The starting design is a 63-residue helical minibinder that lays its first three helices against a largely helical YwqH-like family protein from an unclassified Peribacillus.

Target sequence: MSYLTDLQSELTLKKQQVEKLKTCKHELDSLQGEFLQNERVVTKPALSSQTWHGTLATDFTEVREDLELAYKDLSQSQLNAAITAIENKIMSLQSEITSLETRITAEIERLAREEEEKRRQEKLRKD

Starting binder sequence: DYDDFLASGSPAARLFMPAIANLLKDSPKGREIAREIAERVKEKTDDPEYKESLQEVIDELSQ

Computed backbone of the complex, before any changes:
Amino acid sequence: MSYLTDLQSELTLKKQQVEKLKTCKHELDSLQGEFLQNERVVTKPALSSQTWHGTLATDFTEVREDLELAYKDLSQSQLNAAITAIENKIMSLQSEITSLETRITAEIERLAREEEEKRRQEKLRKD
Amino acid sequence: DYDDFLASGSPAARLFMPAIANLLKDSPKGREIAREIAERVKEKTDDPEYKESLQEVIDELSQ
């Protein structure tokens, strides 16, 4: 397997990784929007929309504020952290892709010069 | 409605249900509340894959 072929394979792999991460980021953005869309259902006072009865209604009321906090932590803190981590990885991979593209171009030029020199030496040998 | 949201099986609901379990699992009363919520949602949803996921949550809370 040539050095050029190795570089090209690595480039393809990293481009595929970037596309998968972009898809993942899009899904997390959509998920975050869905959490925002449903926020009022979770934060709405239980009295105005509650159909629960007896001990279950009492038990739910005791944990309602904790559930609101967990909902907001997921929708804001955790999703923002995940989205930011993905963005940082995409940036890192794009930098690696740029470096690989430069190295591939340089290797193509090096191989072209090597072939030209081989033809020049062959011509001189035949006289 | 809170029950309708959780039973919808939307991506947000599917993520929030395990978060409820994790939040409440540290006390016997919290675990009972979380299990009852999960069982109610399991009965209400039409999605067999979500029912299976909810059963896993219920099983974990019942240990």
């Amino acid at each position: 397997m040539s050095y050029l072929t190795d570089l090209q394979s690595e480039l393809t792999l990293k481009k595929q990784q970037v596309e998968k991460l972009k898809t993942c980021k899009h899904e997390l953005d959509s998920l975050q929007g869905e959490f925002l869309q449903n926020e009022r259902v979770v934060t709405k006072p239980a009295l105005s929309s509650q159909t629960w009865h007896g001990t279950l209604a009492t038990d739910f009321t005791e944990v309602r504020e904790d559930l609101e906090l967990a909902y907001k932590d997921l929708s804001q803190s955790q999703l923002n952290a995940a989205i930011t981590a993905i963005e940082n990885k995409i940036m890192s991979l794009q930098s690696e892709i740029t470096s690989l593209e430069t190295r591939i171009t340089a290797e193509i030029e090096r191989l072209a010069r090597e072939e030209e020199e081989k033809r020049r030496q062959e011509k001189l040998r035949k006289d | 409605d809170y029950d309708d949201f959780l039973a919808s099986g939307s991506p947000a609901a599917r993520l929030f249900m395990p978060a409820i379990a994790n939040l409440l699992k540290d006390s016997p009363k919290g675990r009972e509340i979380a299990r009852e919520i999960a069982e109610r949602v399991k009965e209400k949803t039409d999605d067999p894959e979500y029912k299976e996921s909810l059963q896993e949550v219920i099983d974990e809370l019942s240990q």

From the binder's first helix, Tyr2, Asp3 and Phe5 reach target residues including Phe60, Trp52 and Val42. Its second helix runs past the target's Glu34, Phe35, Leu67 and Tyr71, and its third meets Trp52, Leu56, Asp59 and Val63. None of these binders has been made or tested, so all structures and outcomes are predictions. Every mutation is in the binder, and each variant is built from and compared with the incumbent, the best design so far.

What happens with glutamate in place of Ala12 and alanine in place of Phe16?

Result: The variant ranks far worse and has no reliable pose. Ala12 sat against the target's Glu34 and Phe35, so glutamate may bring crowding and charge repulsion. Alanine also lacks the ring with which Phe16 covered the target's Leu67, Ala70 and Tyr71. Either could be responsible.

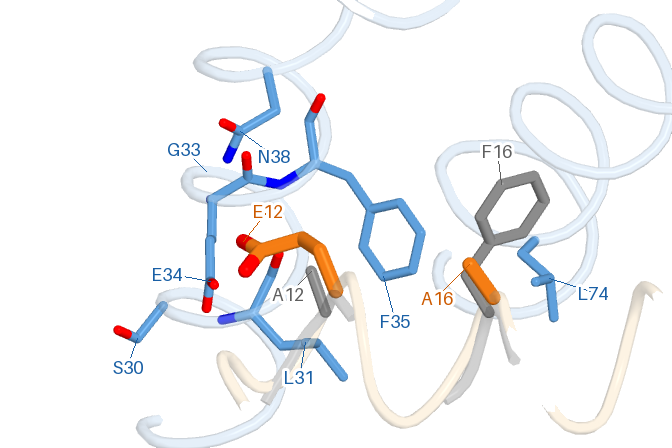
Glutamate at 12 and alanine at 16, overlaid on the incumbent's pose near target Glu34, Phe35 and Leu74, with old side chains gray, new ones orange and target residues blue. In every panel, a dashed line is a polar contact in that particular model; the text follows the consensus of the predictions, so the two can differ.

How does the design fare with methionine in place of Asp3 and tryptophan in place of Ala12?

Result: It ranks far worse, and its placement becomes uncertain. Methionine seems a reasonable neighbor for the target's Trp52. The bulky tryptophan is more suspect, since the binder's backbone at 12 comes close enough to hydrogen-bond with the target's Glu34.

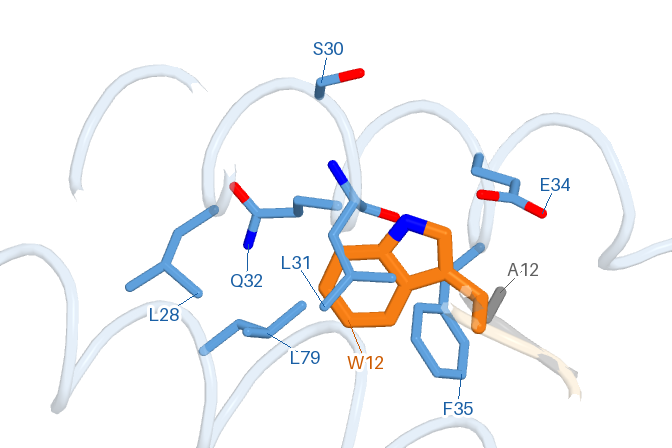
Tryptophan at 12, overlaid on the incumbent's pose near target Leu31, Glu34 and Phe35.

What about tyrosine in place of both Phe5 and Leu24?

Result: The modelled interaction gets weaker, and no dependable pose emerges. Phe5 lay among the target's Asn38, Val42 and Tyr71, and Leu24 against its Val63. An added hydroxyl or a larger ring may fit these spots poorly.

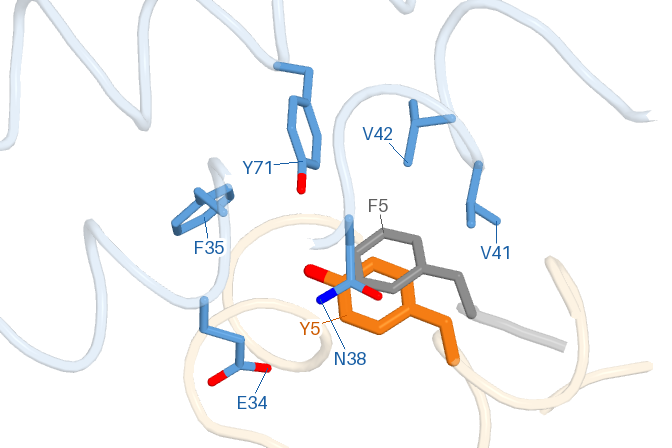
Tyrosine at 5, with target Asn38, Val42 and Tyr71.

What follows from phenylalanine in place of Asp3 and glutamine in place of Arg40?

Result: This variant ranks far better and becomes the incumbent. Phe3 keeps the contact with the target's Trp52, offering an aromatic ring where there was a charge. Arg40 only grazed the target, whereas Gln40 rests on its His53 and hydrogen-bonds to the backbone of Thr51 and His53. An amide suits exposed loop backbone because it can both donate and accept hydrogen bonds. Both mutations plausibly contribute.

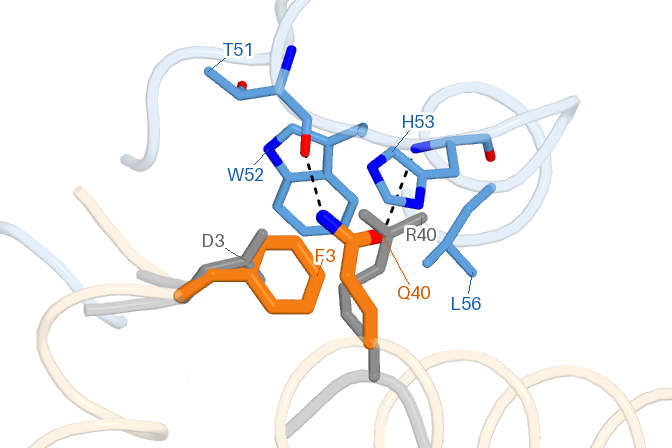
Phenylalanine at 3 and glutamine at 40, with target Thr51, Trp52 and His53.

How do glutamine in place of Leu23 and lysine in place of Glu56 compare?

Result: The modelled interaction gets stronger, and both are carried forward. Gln23 retains leucine's contacts with the target's Asp66 and Leu67 and adds Ala70. A polar tip may suit this partly charged patch. Position 56, in the fourth helix, has no lasting target contact with either residue, so any effect there is presumably indirect.

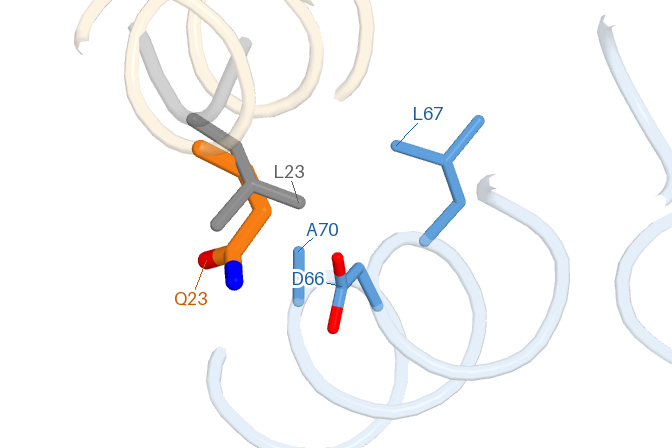
Glutamine at 23, with target Asp66, Leu67 and Ala70.

What is the effect of glutamine in place of Pro18, glutamate in place of Asn22 and asparagine in place of Gln63?

Result: The design ranks worse. None of these positions steadily touches the target, before or after. Yet Phe16 and Gln23 lose the target's Ala70, and Gln40 loses its bond to the target's Thr51, suggesting a shift in how the binder sits.

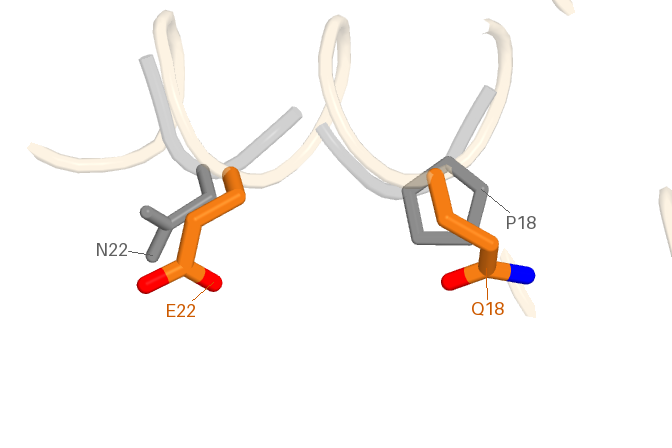
Glutamine at 18 and glutamate at 22, with no target residue near enough to draw.

And glutamine in place of Pro18 with isoleucine in place of Val57?

Result: The modelled interaction gets much weaker. Direct contacts cannot explain this, as both positions lie off the interface. Phe16, Ile37 and Gln40 give up contacts with the target's Ala70, Leu56 and His53, respectively. Both variants lacking Pro18 fall behind, so its rigid ring may help shape the second helix.

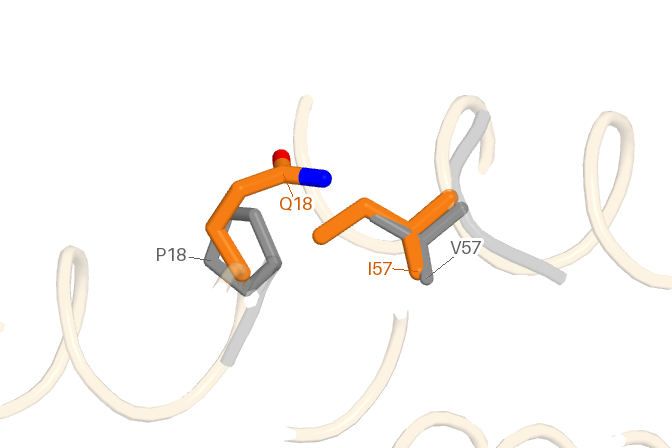
Glutamine at 18 and isoleucine at 57, with no target residue within drawing range.

What comes of tyrosine in place of Phe16, valine in place of Gln23 and isoleucine in place of Val57?

Result: The variant ranks better and takes over as incumbent. Tyr16 keeps the ring against the target's Val42, Ala70 and Tyr71, trading packing against Leu67 and Leu74 for a hydrogen bond to Leu67's backbone. Val23 holds the target's Asp66 and Leu67 but not Ala70, and Ile57 stays off the interface. The new bond is a plausible source of the gain, though it is not isolated.

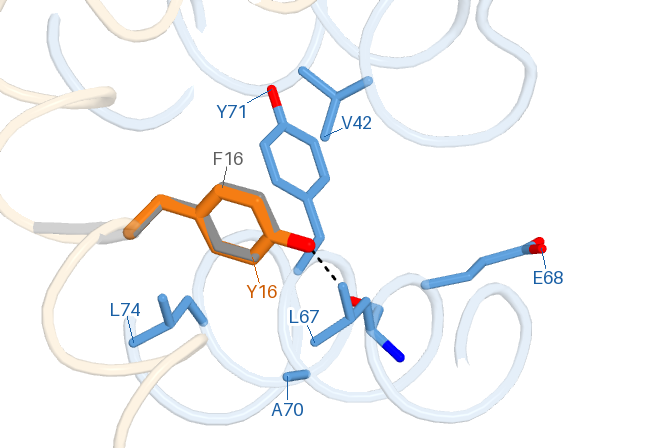
Tyrosine at 16, with target Val42, Leu67, Ala70 and Tyr71.

What happens with alanine in place of Leu24 and asparagine in place of Gln40?

Result: A weaker modelled interaction follows. Ala24 no longer reaches the target's Val63 and Leu67. Asn40 keeps the amide but is one carbon shorter, loses the bonds to the target's Thr51 and His53, and merely brushes Leu56. Reach appears to matter at one or both sites.

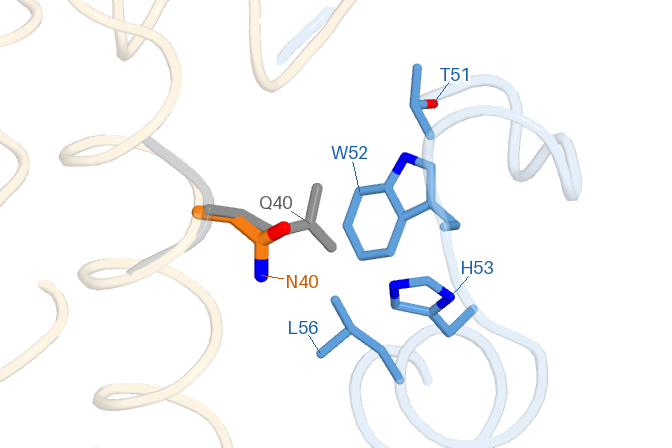
Asparagine at 40, with target Thr51, His53 and Leu56.

How does the binder respond to isoleucine in place of Phe5, histidine in place of Ala12 and arginine in place of Ala13?

Result: It ranks far worse, with no trustworthy pose. Isoleucine removes the ring beside the target's Tyr71, while the other mutations add bulk near its Glu34. Every larger residue at 12 has accompanied a lost pose, suggesting little room there, though none was tried alone.

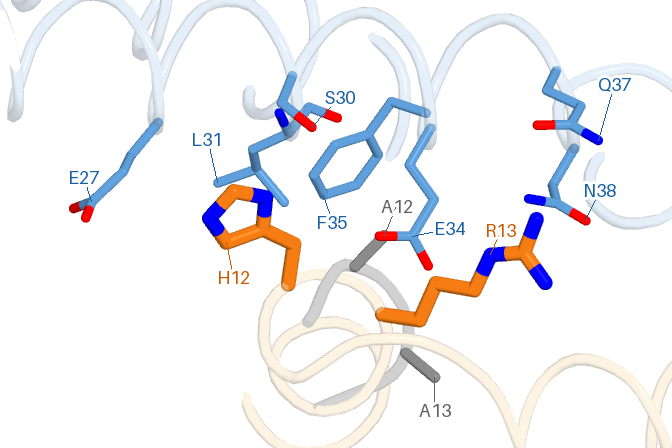
Histidine at 12 and arginine at 13, overlaid on the incumbent's pose near target Glu34 and Phe35.

What about leucine in place of Tyr2, phenylalanine in place of Tyr16 and alanine in place of Val41?

Result: The modelled interaction becomes much weaker. Leu2 keeps the target's Trp52 and Phe60 but exchanges Val42 and Pro45 for Val41. Phe16 regains packing against the target's Leu67 and Leu74 but cannot hydrogen-bond through its side chain. The binder's own position 41 makes no steady target contact, though shrinking it might loosen the fold.

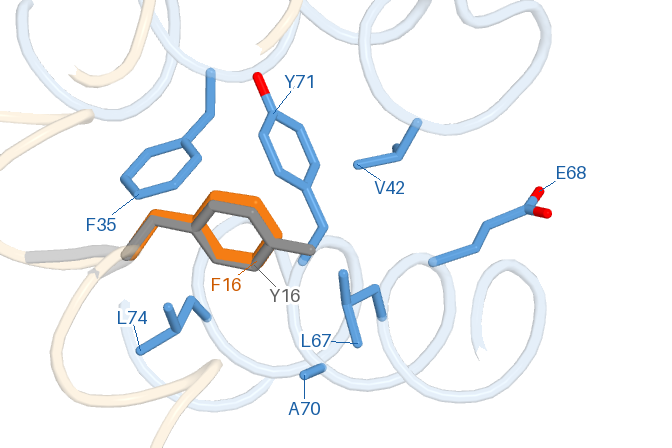
Phenylalanine at 16, with target Leu67, Tyr71 and Leu74.

What do glutamine in place of Tyr2, arginine in place of Lys29 and valine in place of Ile33 do?

Result: Together they rank far worse. Gln2 loses the target's Val42 and Phe60 while picking up Val41, again suggesting that an aromatic ring fills this site better. Arg29 moves the salt bridge from the target's Asp59 to Glu62, and Val33 keeps isoleucine's partners, Asp59 and Val63. Their separate costs are unknown.

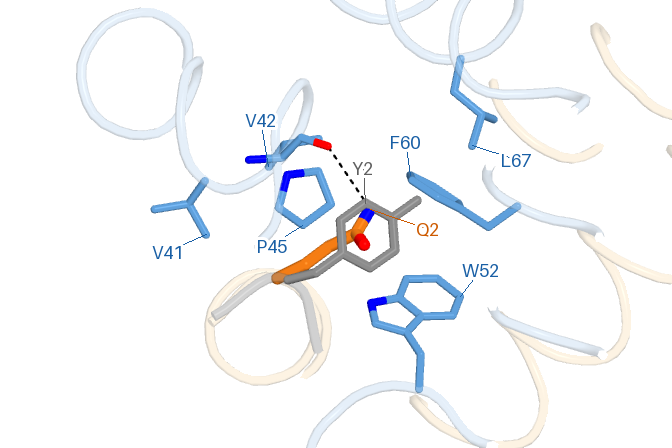
Glutamine at 2, with target Val41, Val42, Pro45, Trp52 and Phe60.

How does methionine in place of Phe5 fare alongside phenylalanine in place of Tyr16?

Result: The variant ranks worse. Met5 still meets the target's Asn38 and Val42 but loses Tyr71, and Phe16 again forfeits the bond to the target's Leu67 backbone. Although Phe16 touches more nonpolar residues than tyrosine does, this evidently does not offset the combined losses.

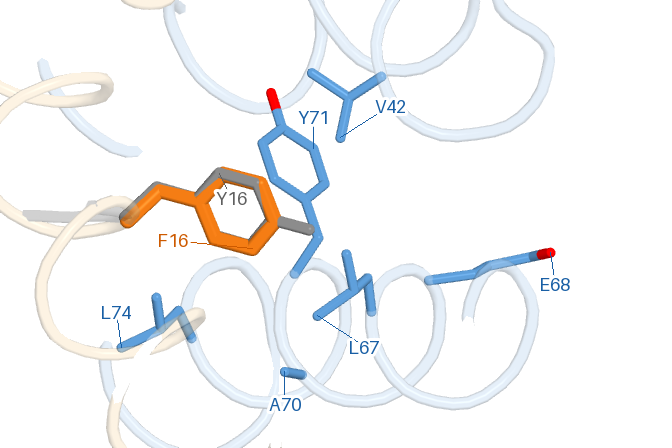
Phenylalanine at 16, with target Val42, Leu67, Ala70 and Leu74.

What follows from valine in place of Leu15 and threonine in place of Ile37?

Result: The modelled interaction weakens sharply. Val15 keeps the target's Phe35 and Leu74 and adds Leu31. The smaller, more polar Thr37 only skims the target's Trp52, Leu56 and Phe60, whereas isoleucine sat against Leu56. Poorer filling of that hydrophobic patch is a likely cause, though valine's low helix propensity could contribute.

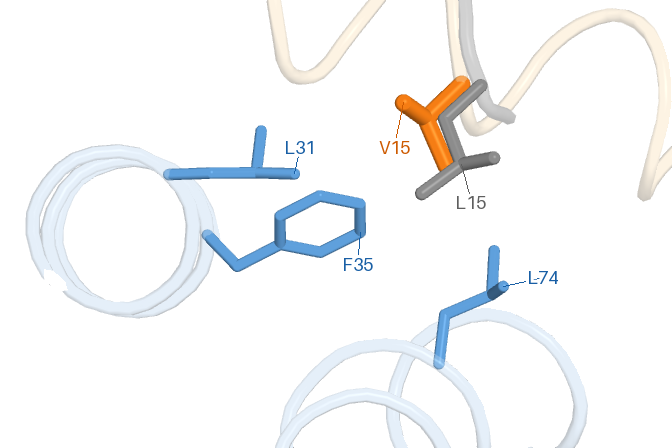
Valine at 15, with target Leu31, Phe35 and Leu74.

What happens with phenylalanine in place of Leu15 and leucine in place of both Tyr16 and Ile37?

Result: The design ranks far worse and cannot be placed reliably. All the new residues are hydrophobic, so shape may matter as much as oiliness. Leu16 also lacks the ring and hydroxyl that engaged the target's Tyr71 and Leu67.

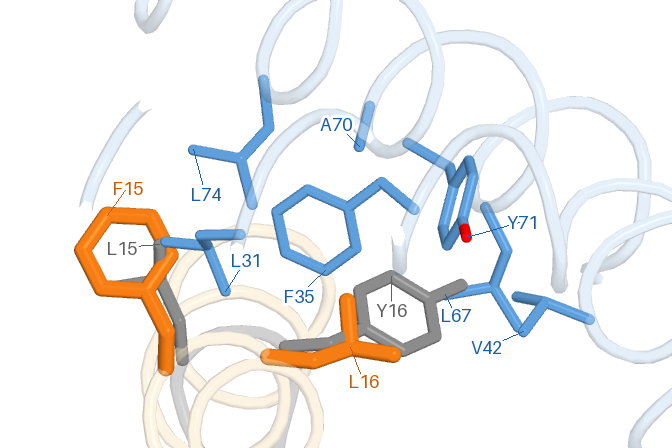
Phenylalanine at 15 and leucine at 16, with target Phe35, Leu67, Tyr71 and Leu74.

And aspartate in place of Tyr16, alanine in place of Val23 and histidine in place of Lys29?

Result: The ranking is far worse, with no settled pose. Aspartate would put a charge in a largely nonpolar pocket. Alanine offers less surface to the target's Leu67, and mostly neutral histidine is a poor salt-bridge partner for its Asp59.

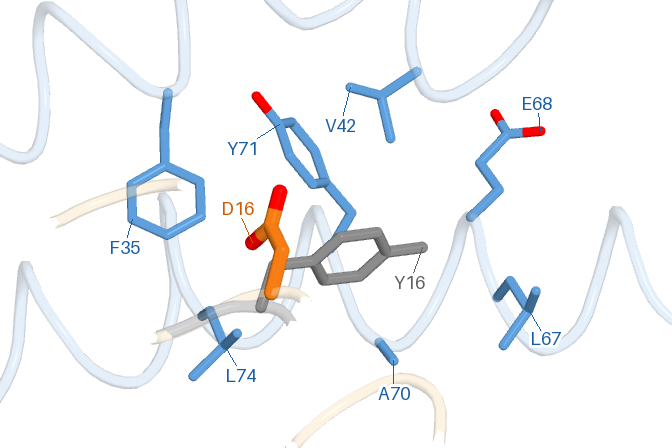
Aspartate at 16, overlaid on the incumbent's pose near target Val42, Leu67 and Tyr71.

What is the effect of lysine in place of Phe5 and aspartate in place of Tyr16?

Result: This variant ranks far worse, and its pose is uncertain. Both original rings lay against the target's Val42 and Tyr71. Charged replacements would probably have to shed water there with little compensation.

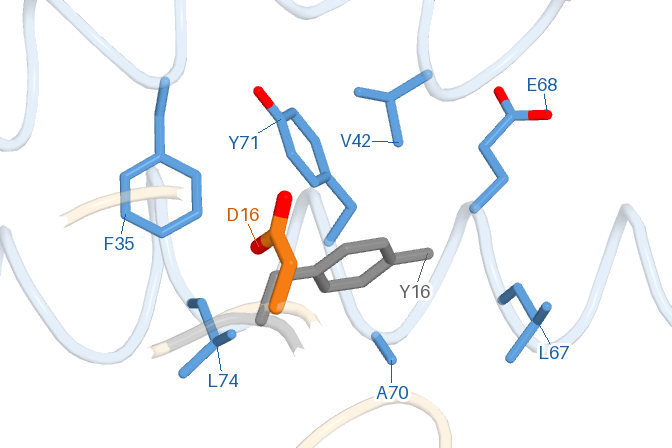
Aspartate at 16, laid onto the incumbent's pose beside target Val42, Ala70 and Tyr71.

How do leucine in place of Ala13 and glycine in place of Ala19 compare?

Result: The modelled interaction gets much weaker. Leu13 only grazes the target's Glu34 and Val42, and Gly19 loses alanine's faint touch on its Leu74. The first helix gains some contacts, but Phe5, Tyr16 and Val23 lose the target's Tyr71, Ala70 and Leu67, respectively. Added bulk or glycine's flexibility may unsettle the second helix.

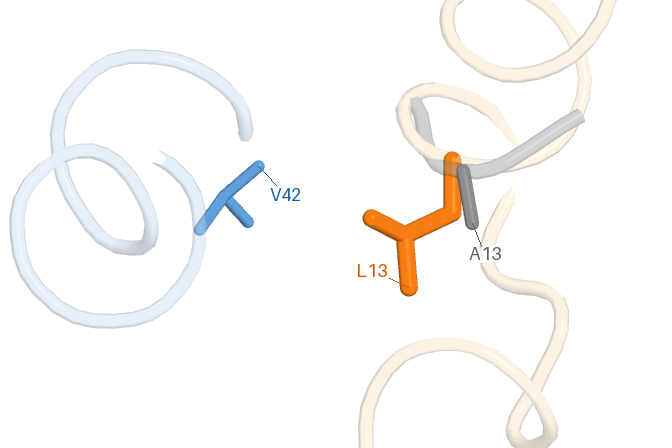
Leucine at 13, with target Val42.

The best design overall carries Phe3, Tyr16, Val23, Gln40, Lys56 and Ile57. It ranks far better than the start, and its interface is predicted with confidence.

Final binder sequence: DYFDFLASGSPAARLYMPAIANVLKDSPKGREIAREIAEQVKEKTDDPEYKESLQKIIDELSQ

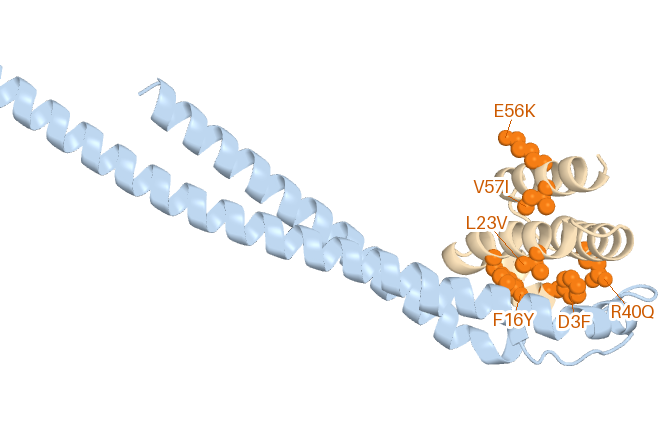
The final complex, with the target pale blue, the binder pale orange and side chains that differ from the start as orange spheres.

The predictions favor a binder that covers this target's hydrophobic surface with well-fitted side chains, although mutations always came in groups, so individual preferences remain inferences. Aromatic rings are favored at binder positions 2 and 3, around the target's Trp52, and at 5 and 16, against its Val42 and Tyr71. Aliphatic residues supply the remaining packing: Leu15 on the target's Phe35 and Leu74, Ile20, Val23 and Leu24 around its Leu67, Ile33 on its Val63 and Ile37 on its Leu56.

The favored polar contacts are the binder's Tyr16 to the target's Leu67 backbone, Gln40 to its Thr51 and His53 backbone, Lys29 to its Asp59, and Ser10 and the Ala12 backbone to its Glu34. The predictions argue against bulk at binder positions 12 and 13, charge at 5 and 16, shorter side chains at 24, 37 and 40, glycine at 19, and removing Pro18, even though it makes no steady contact with the target.